Mutating a minibinder against a PTS EIIB domain

The surface covered by the binder was a largely hydrophobic patch of helix, strand and loop, with small polar side chains and exposed backbone among its aliphatic residues. It belonged to a PTS EIIB type-2 domain-containing protein from Bacillota, and the binder was a helical miniprotein of 87 residues.

Target sequence: MAEEKIVVVVCGAGFATSTAGENEVKKVAKELGIKVKLNKRRATELKTVLSTMQPDMYLLMTPVTTELNAPKVNGVPFISGIGKEEAMEEMRQILKG

Starting binder sequence: LPRVDEMIWVFLAKATDEEAERGVDMLFIIMEDEDLRDKLIDAADNVDDIDALADDFVEAAKEGGEEAARRFAEEAARKYGRRHHHH

Computed backbone of the complex, before any changes:
């Protein structure tokens, strides 16, 4: 059976960065042979996320100071292209379980 | 954290939605062009206060587009790069 993981992509005021983050998560999911349920949320929605969900990972496409209930990955490398491999590896380790 | 990534992080914290959309597009333009990429990396690595570079990028993002992206990277290297003289 395919294992399903929940990833929350945390975006700033707009969702300009979310597509870049989502594409990279989908790549990792393919590599690992897992299914991922992607949830796009604004940073202002994190209180609700913390009270209603237990994600497997957060991908941060905007600064977040809120204490999170799952591991987080800084997604800025997916915009800059610098350190992309390190960010990808961090996601792989988290999503493997 | 690479200094360019730090600049981007600070930019995303400050920008309006419209500026963030334009800025992300501008960053893809800069980082895909080897010369512009090297200029931005140089500026970021050598600026004393990364907030200053981020503020410059916010201003460029108000205009947006390829010309603004090119101008920003060129000016950033001139203002902050390791080879800046008499500035």
């Amino acid at each position: 059976m395919a294992e399903e993981k929940i990833v929350v992509v945390v975006c700033g005021a707009g969702f300009a960065t979310s597509t870049a983050g989502e594409n990279e998560v989908k790549k990792v999911a393919k590599e690992l042979g897992i299914k991922v349920k992607l949830n796009k949320r604004r940073a202002t929605e994190l209180k609700t996320v913390l009270s209603t969900m237990q994600p497997d990972m957060y991908l941060l496409m905007t600064p977040v100071t809120t204490e999170l209930n799952a591991p987080k990955v800084n997604g800025v490398p997916f915009i800059s292209g610098i350190g992309k491999e390190e960010a990808m590896e961090e996601m792989r380790q988290i999503l493997k379980g | 954290l690479p200094r360019v990534d730090e600049m981007i992080w600070v930019f995303l914290a400050k920008a309006t939605d419209e500026e963030a959309e334009r800025g992300v597009d501008m960053l893809f333009i800069i980082m895909e062009d080897e010369d512009l990429r090297d200029k931005l990396i140089d500026a970021a690595d050598n600026v004393d206060d990364i907030d200053a570079l981020a503020d410059d990028f916010v201003e460029a993002a108000k205009e947006g587009g390829e010309e603004a992206a090119r101008r920003f990277a060129e000016e950033a290297a001139r203002k902050y790069g390791r080879r800046h003289h008499h500035h």

The structures and binding outcomes described here all came from computation, and none was measured in an experiment.

In the starting model, the binder's first helix laid Trp9 against target Leu60, Thr62, Pro63, Asn74 and Val76. On the same helix, Asp5 and Ile8 met target Val76 and Ser80, and Leu12 reached target Thr17. The second helix placed Asp17 by target Ala13 and Gly14, Leu27 and Phe28 on target Ile79, and Met31 across target Ser80 and Ile82. Binder Pro2, Val4 and Ile41 also gathered around Ile82. Each round mutated the running best, initially this design, and was judged against it. Mutations always refer to the binder.

Round 1. D38A was predicted to be harmless, with no real gain either. Binder Asp38, in the third helix, had no persistent contact with the target, and neither did the alanine. Removing this negative charge apparently mattered little to the interface, and the starting design remained the running best.

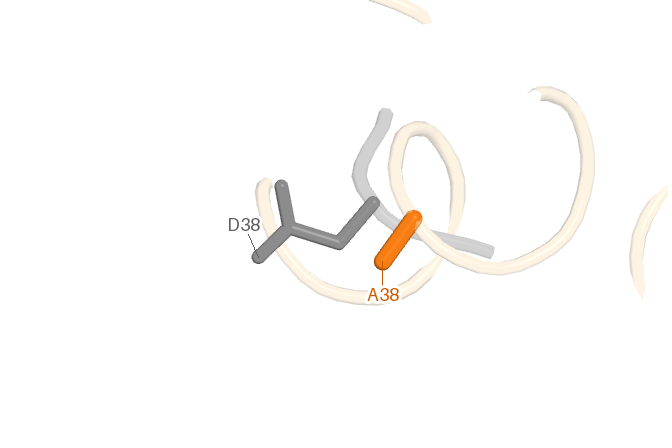
Close-up of D38A, with the old side chain in gray and the new in orange; target residues, blue in close-ups, are too distant to be drawn here. The close-ups each come from a single predicted structure, whose polar contacts are dashed; the text counts only contacts that most of the models share.

Round 2. I8V/D17S was expected to give a weaker binder and was set aside. Ile8 had rested on target Val76 and Ser80, while Asp17 had touched target Ala13 and hydrogen-bonded to the backbone of Gly14. The mutant could not be placed reliably, so its contacts were unknown. Shortening both side chains may have loosened both helices' hold on the target, but either mutation could have been responsible.

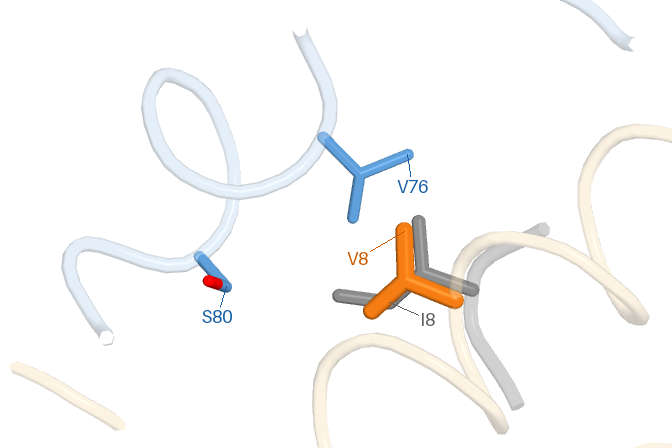
Close-up of I8V with target Val76 and Ser80.

Round 3. A20I left predicted binding about where it was and was not kept. Binder Ala20, in the second helix, only grazed target Ala16, and isoleucine did the same. Extra hydrophobic bulk generally pays when it becomes buried, and here it seemed to find nothing more to cover.

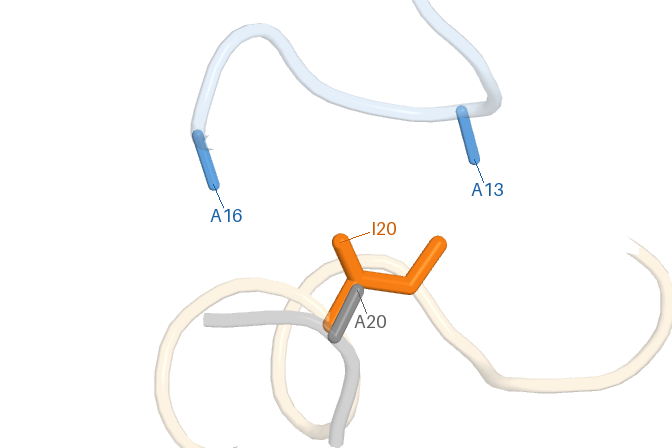
Close-up of A20I with target Ala13 and Ala16.

Round 4. D5N was predicted to be helpful, and the mutant became the running best. Like the aspartate, binder Asn5 lay against target Val76 and hydrogen-bonded to Ser80, but it added a hydrogen bond to the backbone of target Ile82. The two side chains are nearly the same shape, yet an amide can donate hydrogen bonds where a carboxylate can only accept them. The gain plausibly came from the new bond, perhaps helped by removing a charge from beside a hydrophobic surface.

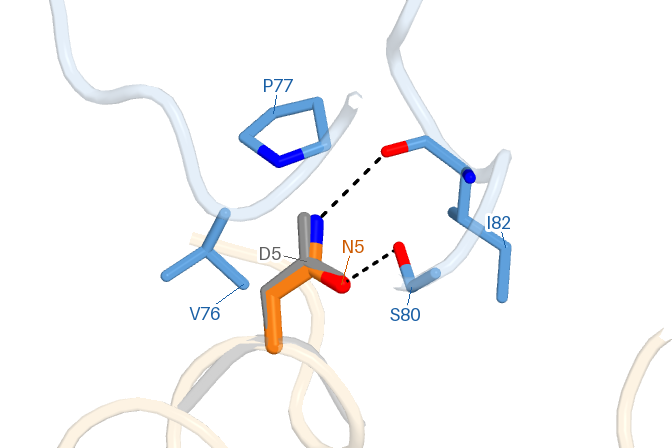
Close-up of D5N with target Val76, Pro77, Ser80 and Ile82.

Round 5. The W9F/A13I mutant was expected to be a much weaker binder and was dropped. Phe9 retained the tryptophan's target partners and added Met61, while Ile13 settled against target Pro63, which the binder's alanine had only brushed. Elsewhere, binder Phe28 lost its contact with target Ile79. The local contacts did not explain so large a setback. A smaller ring or a bulkier neighbor may have shifted the binder's seating, but the two effects could not be separated.

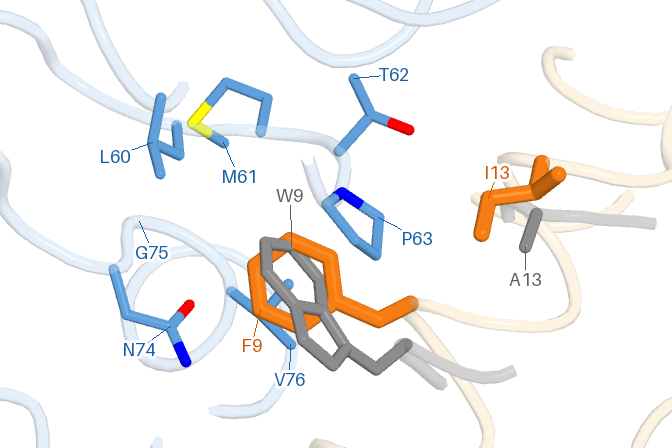
Close-up of W9F/A13I with target Leu60, Met61, Thr62, Pro63, Asn74, Gly75 and Val76.

Round 6. A13E came out as neutral in the prediction, so the running best was unchanged. The glutamate made fuller contact with target Pro63 than the alanine had, and binder Leu12 also came to rest on that proline. The added contact brought no evident benefit, possibly because partly shielding a carboxylate from water offset it.

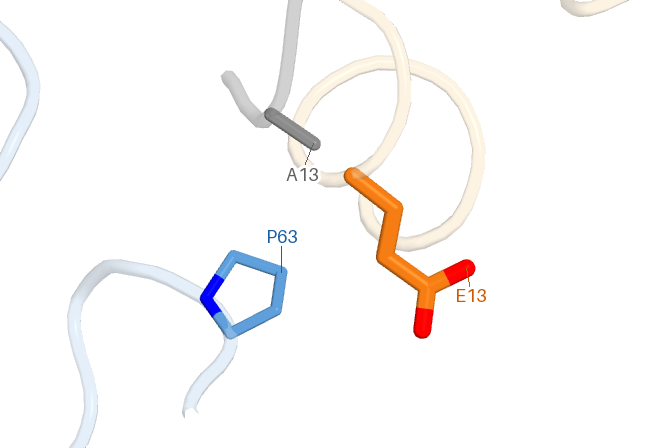
Close-up of A13E with target Pro63.

Round 7. D17R/V24A was predicted to be harmful and was not carried forward. Binder Asp17's contact with target Ala13 and its hydrogen bond to the Gly14 backbone disappeared, and the arginine sat near the like charge of target Arg42. Binder Val24 had skimmed target Ala16, Thr17 and Ile79, whereas alanine skimmed only Thr17, and binder Phe28 came away from Ile79. Charge repulsion was a reasonable suspect, although thinner packing along the second helix could also have contributed.

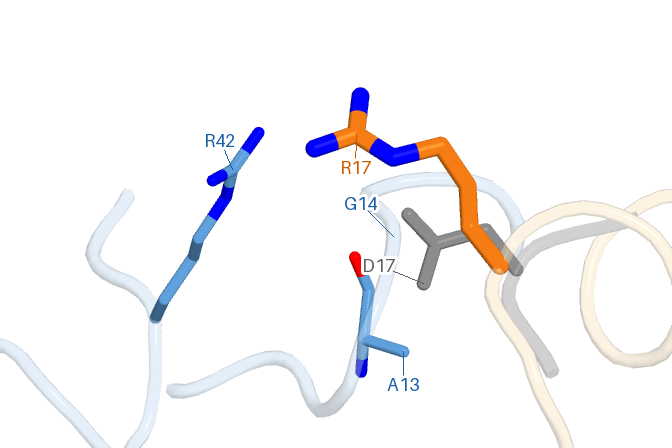
Close-up of D17R with target Ala13, Gly14 and Arg42.

Round 8. With A13G/N46H, the design was expected to be a stronger binder, and both mutations joined D5N in the running best. Binder Gly13 lightly touched target Pro63, just as alanine had, and position 46 in the third helix made no lasting target contact as either asparagine or histidine. The contacts therefore offered no explanation, and neither mutation could be credited alone.

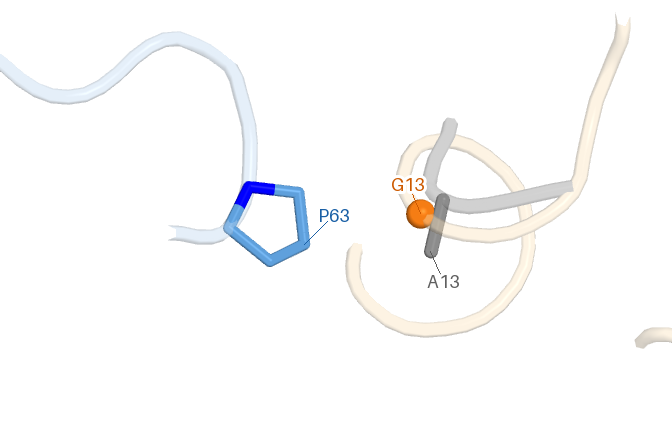
Close-up of A13G with target Pro63.

Round 9. N5I was predicted to be very harmful, and Asn5 stayed. The asparagine had combined contact with target Val76 with hydrogen bonds to Ser80 and the Ile82 backbone. With isoleucine, no dependable bound arrangement emerged. Its branched hydrocarbon side chain cannot form those bonds, which suggested that this spot needed polar partners despite its hydrophobic surroundings.

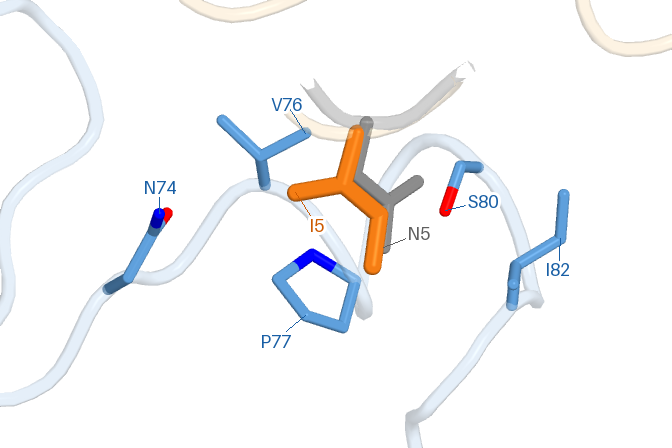
Close-up of N5I with target Asn74, Val76, Pro77, Ser80 and Ile82.

Round 10. A weaker binder was expected from W9E/G13E, and the pair was discarded. Glu9 still touched target Pro63 and Val76 and formed a hydrogen bond to Asn74, but it gave up the tryptophan's contacts with Leu60 and Thr62. Glu13 lacked even the glycine's slight contact with target Pro63. Binder Val4, Ile8 and Leu12 gained contacts with target Ile82, Ile79 and Thr17, respectively, while binder Val24 lost Thr17. Since glutamate at position 13 had been tolerated in round 6, albeit in an earlier design, losing the broad indole ring was the likelier cause.

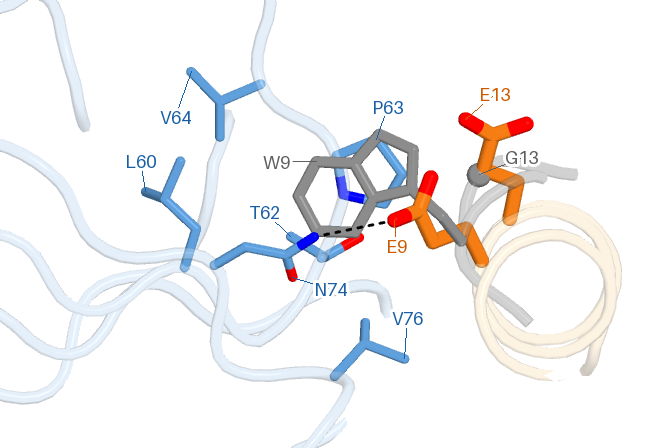
Close-up of W9E/G13E with target Leu60, Thr62, Pro63, Val64, Asn74 and Val76.

Round 11. N5F/A20Y was predicted to do severe harm and was rejected. Before the change, binder Asn5 had hydrogen-bonded to target Ser80 and Ile82, and binder Ala20 had just reached target Ala13. Afterwards, the binder's position was too uncertain to assign contacts. Phenylalanine removed the amide and added bulk, so trouble at position 5 would agree with round 9, though the large tyrosine could have done damage of its own.

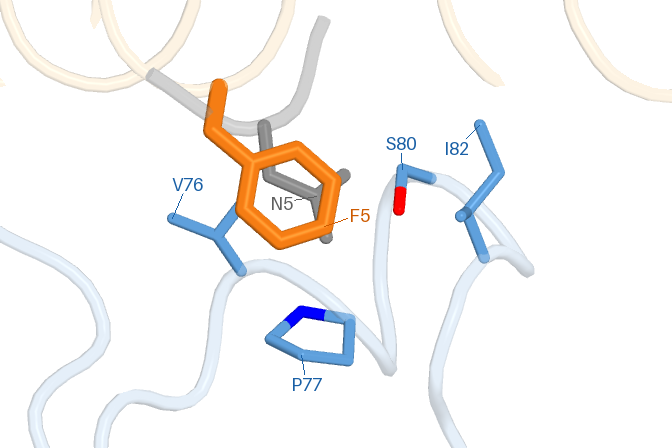
Close-up of N5F with target Val76, Pro77, Ser80 and Ile82.

Round 12. E21D made no appreciable difference to predicted binding and was not adopted. Binder Glu21 had no consistent target partner in this comparison, whereas the shorter aspartate lay against target Ala16, and binder Val24 picked up target Ile79. The charge was conserved, and the extra contacts apparently amounted to a minor adjustment of the second helix.

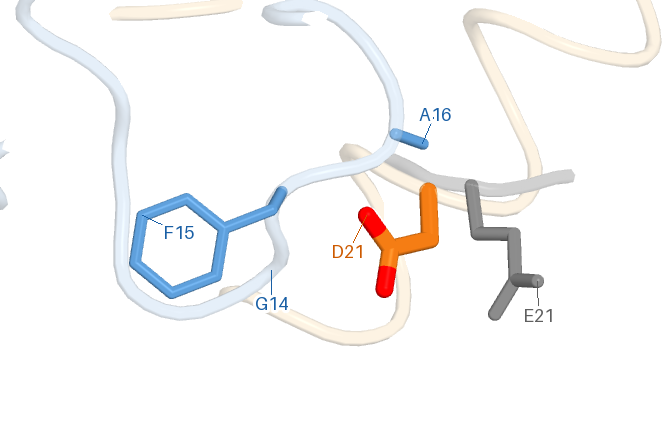
Close-up of E21D with target Gly14, Phe15 and Ala16.

Round 13. L1P/E32D was predicted to be helpful, and both mutations entered the running best. Neither binder position, one at the amino terminus and the other in the second helix, held a stable target contact before or after. An indirect effect on the binder's conformation was possible, but the contacts did not reveal why the pair helped or which mutation mattered.

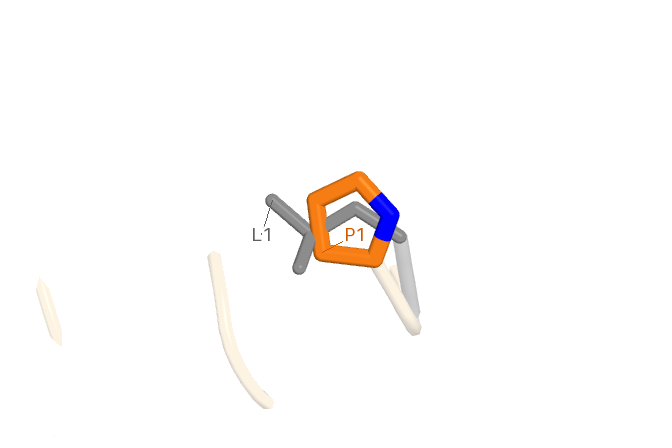
Close-up of L1P, with no target residue near enough to be drawn.

Round 14. N5F/W9F was expected to make a far weaker binder, leaving the running best as it stood. It removed both the amide that bonded to target Ser80 and Ile82 and the indole that spanned the patch around target Leu60, Pro63 and Val76. The resulting model had no trustworthy binding geometry. Each mutation had already appeared in a pair predicted to be very harmful, but neither had been tried alone, so their shares of the loss remained unknown.

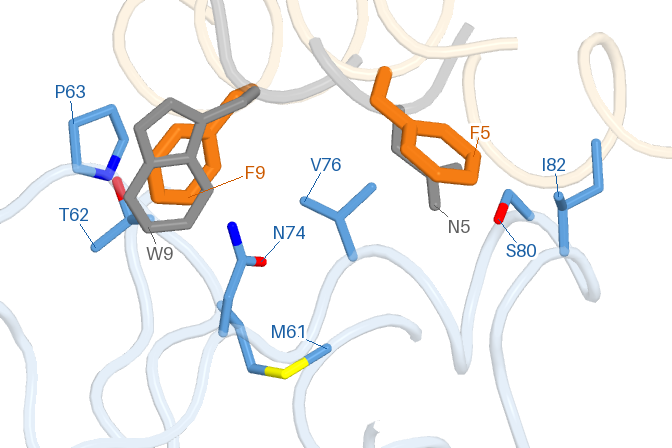
Close-up of N5F/W9F with target Met61, Thr62, Pro63, Asn74, Val76, Ser80 and Ile82.

Round 15. The prediction for E21I/V24R was harmful, and neither mutation was retained. Binder position 21 made only glancing contact with target Ala16, whether as glutamate or isoleucine. Arg24 exchanged the valine's packing against target Thr17 for a hydrogen bond to the Ala16 backbone, and binder Phe28 lost target Ile79. The new bond may have been poor compensation for the lost packing. The same Phe28 contact had vanished in rounds 5 and 7, though it could have been a symptom of poor fit as easily as a cause.

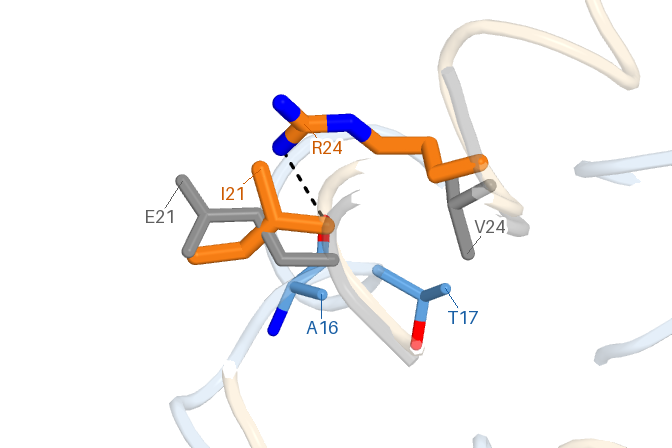
Close-up of E21I/V24R with target Ala16 and Thr17.

Round 16. N5E was predicted to be strongly harmful and was not kept. In place of the asparagine's defined fit against target Val76, Ser80 and Ile82, the model gave no reliable placement for the binder. Glutamate is polar, so polarity alone was evidently insufficient, and charge was unlikely to be the whole story because aspartate had fitted here at the start. The extra methylene, together with the missing donor, probably spoiled a closely spaced set of hydrogen bonds.

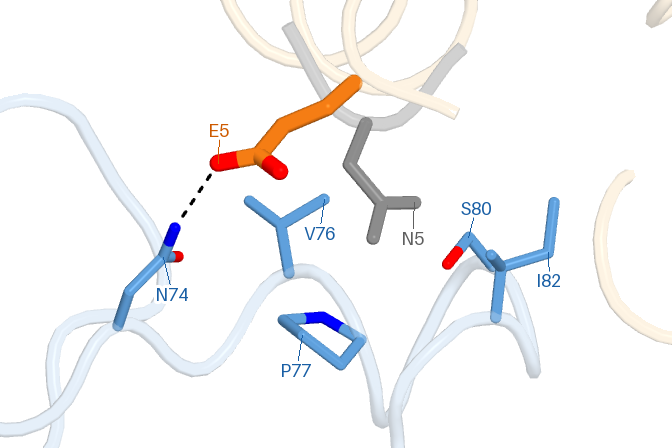
Close-up of N5E with target Asn74, Val76, Pro77, Ser80 and Ile82.

The best design overall was the one reached in round 13, carrying L1P/D5N/A13G/E32D/N46H. It was expected to be a much stronger binder than the starting design, and its interface was predicted with confidence.

Final binder sequence: PPRVNEMIWVFLGKATDEEAERGVDMLFIIMDDEDLRDKLIDAADHVDDIDALADDFVEAAKEGGEEAARRFAEEAARKYGRRHHHH

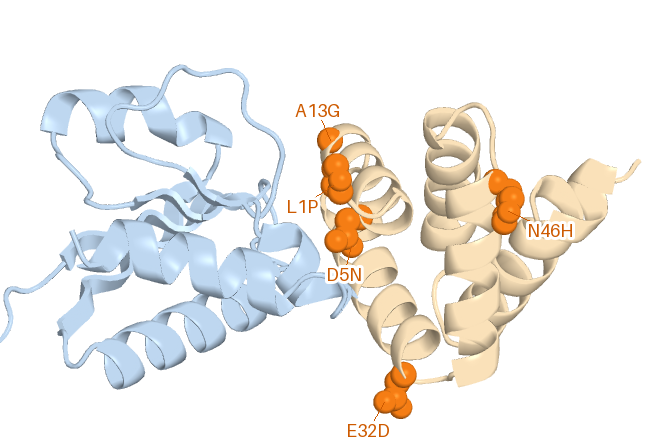
The whole final complex, with the target in pale blue, the binder in pale orange and the side chains that differ from the start as orange spheres.

For this target, the predictions favored a mostly hydrophobic binding face with a precisely placed polar side chain. The clearest preference was at binder position 5, where the short, neutral amide of asparagine lay on target Val76 and hydrogen-bonded to Ser80 and the Ile82 backbone. Aspartate served less well, while isoleucine, glutamate and both pairs containing phenylalanine there were strongly disfavored. At position 9, the predictions favored keeping tryptophan across target Leu60, Thr62, Pro63, Asn74 and Val76, although every replacement had come with a second mutation.

The rest of the final modelled interface was largely nonpolar. Binder Ile8 covered target Val76 and Ser80, Val24 met target Thr17, Leu27 and Phe28 covered target Ile79, and Pro2, Met31 and Ile41 surrounded target Ile82. Most of these were never mutated, so their importance was inferred from the structure. Binder Asp17 stayed against target Ala13, though without its initial hydrogen bond to Gly14. Glycine at position 13 and the mutations at positions 1, 32 and 46 were favored only as members of pairs, for reasons the contacts did not show. On the evidence of other pairs, the predictions argued against shortening Ile8 and Asp17 together, bringing a positive charge near target Arg42, putting arginine in place of the compact Val24, or drawing Phe28 off target Ile79. Above all, they favored preserving Asn5, Trp9 and the hydrophobic packing around them.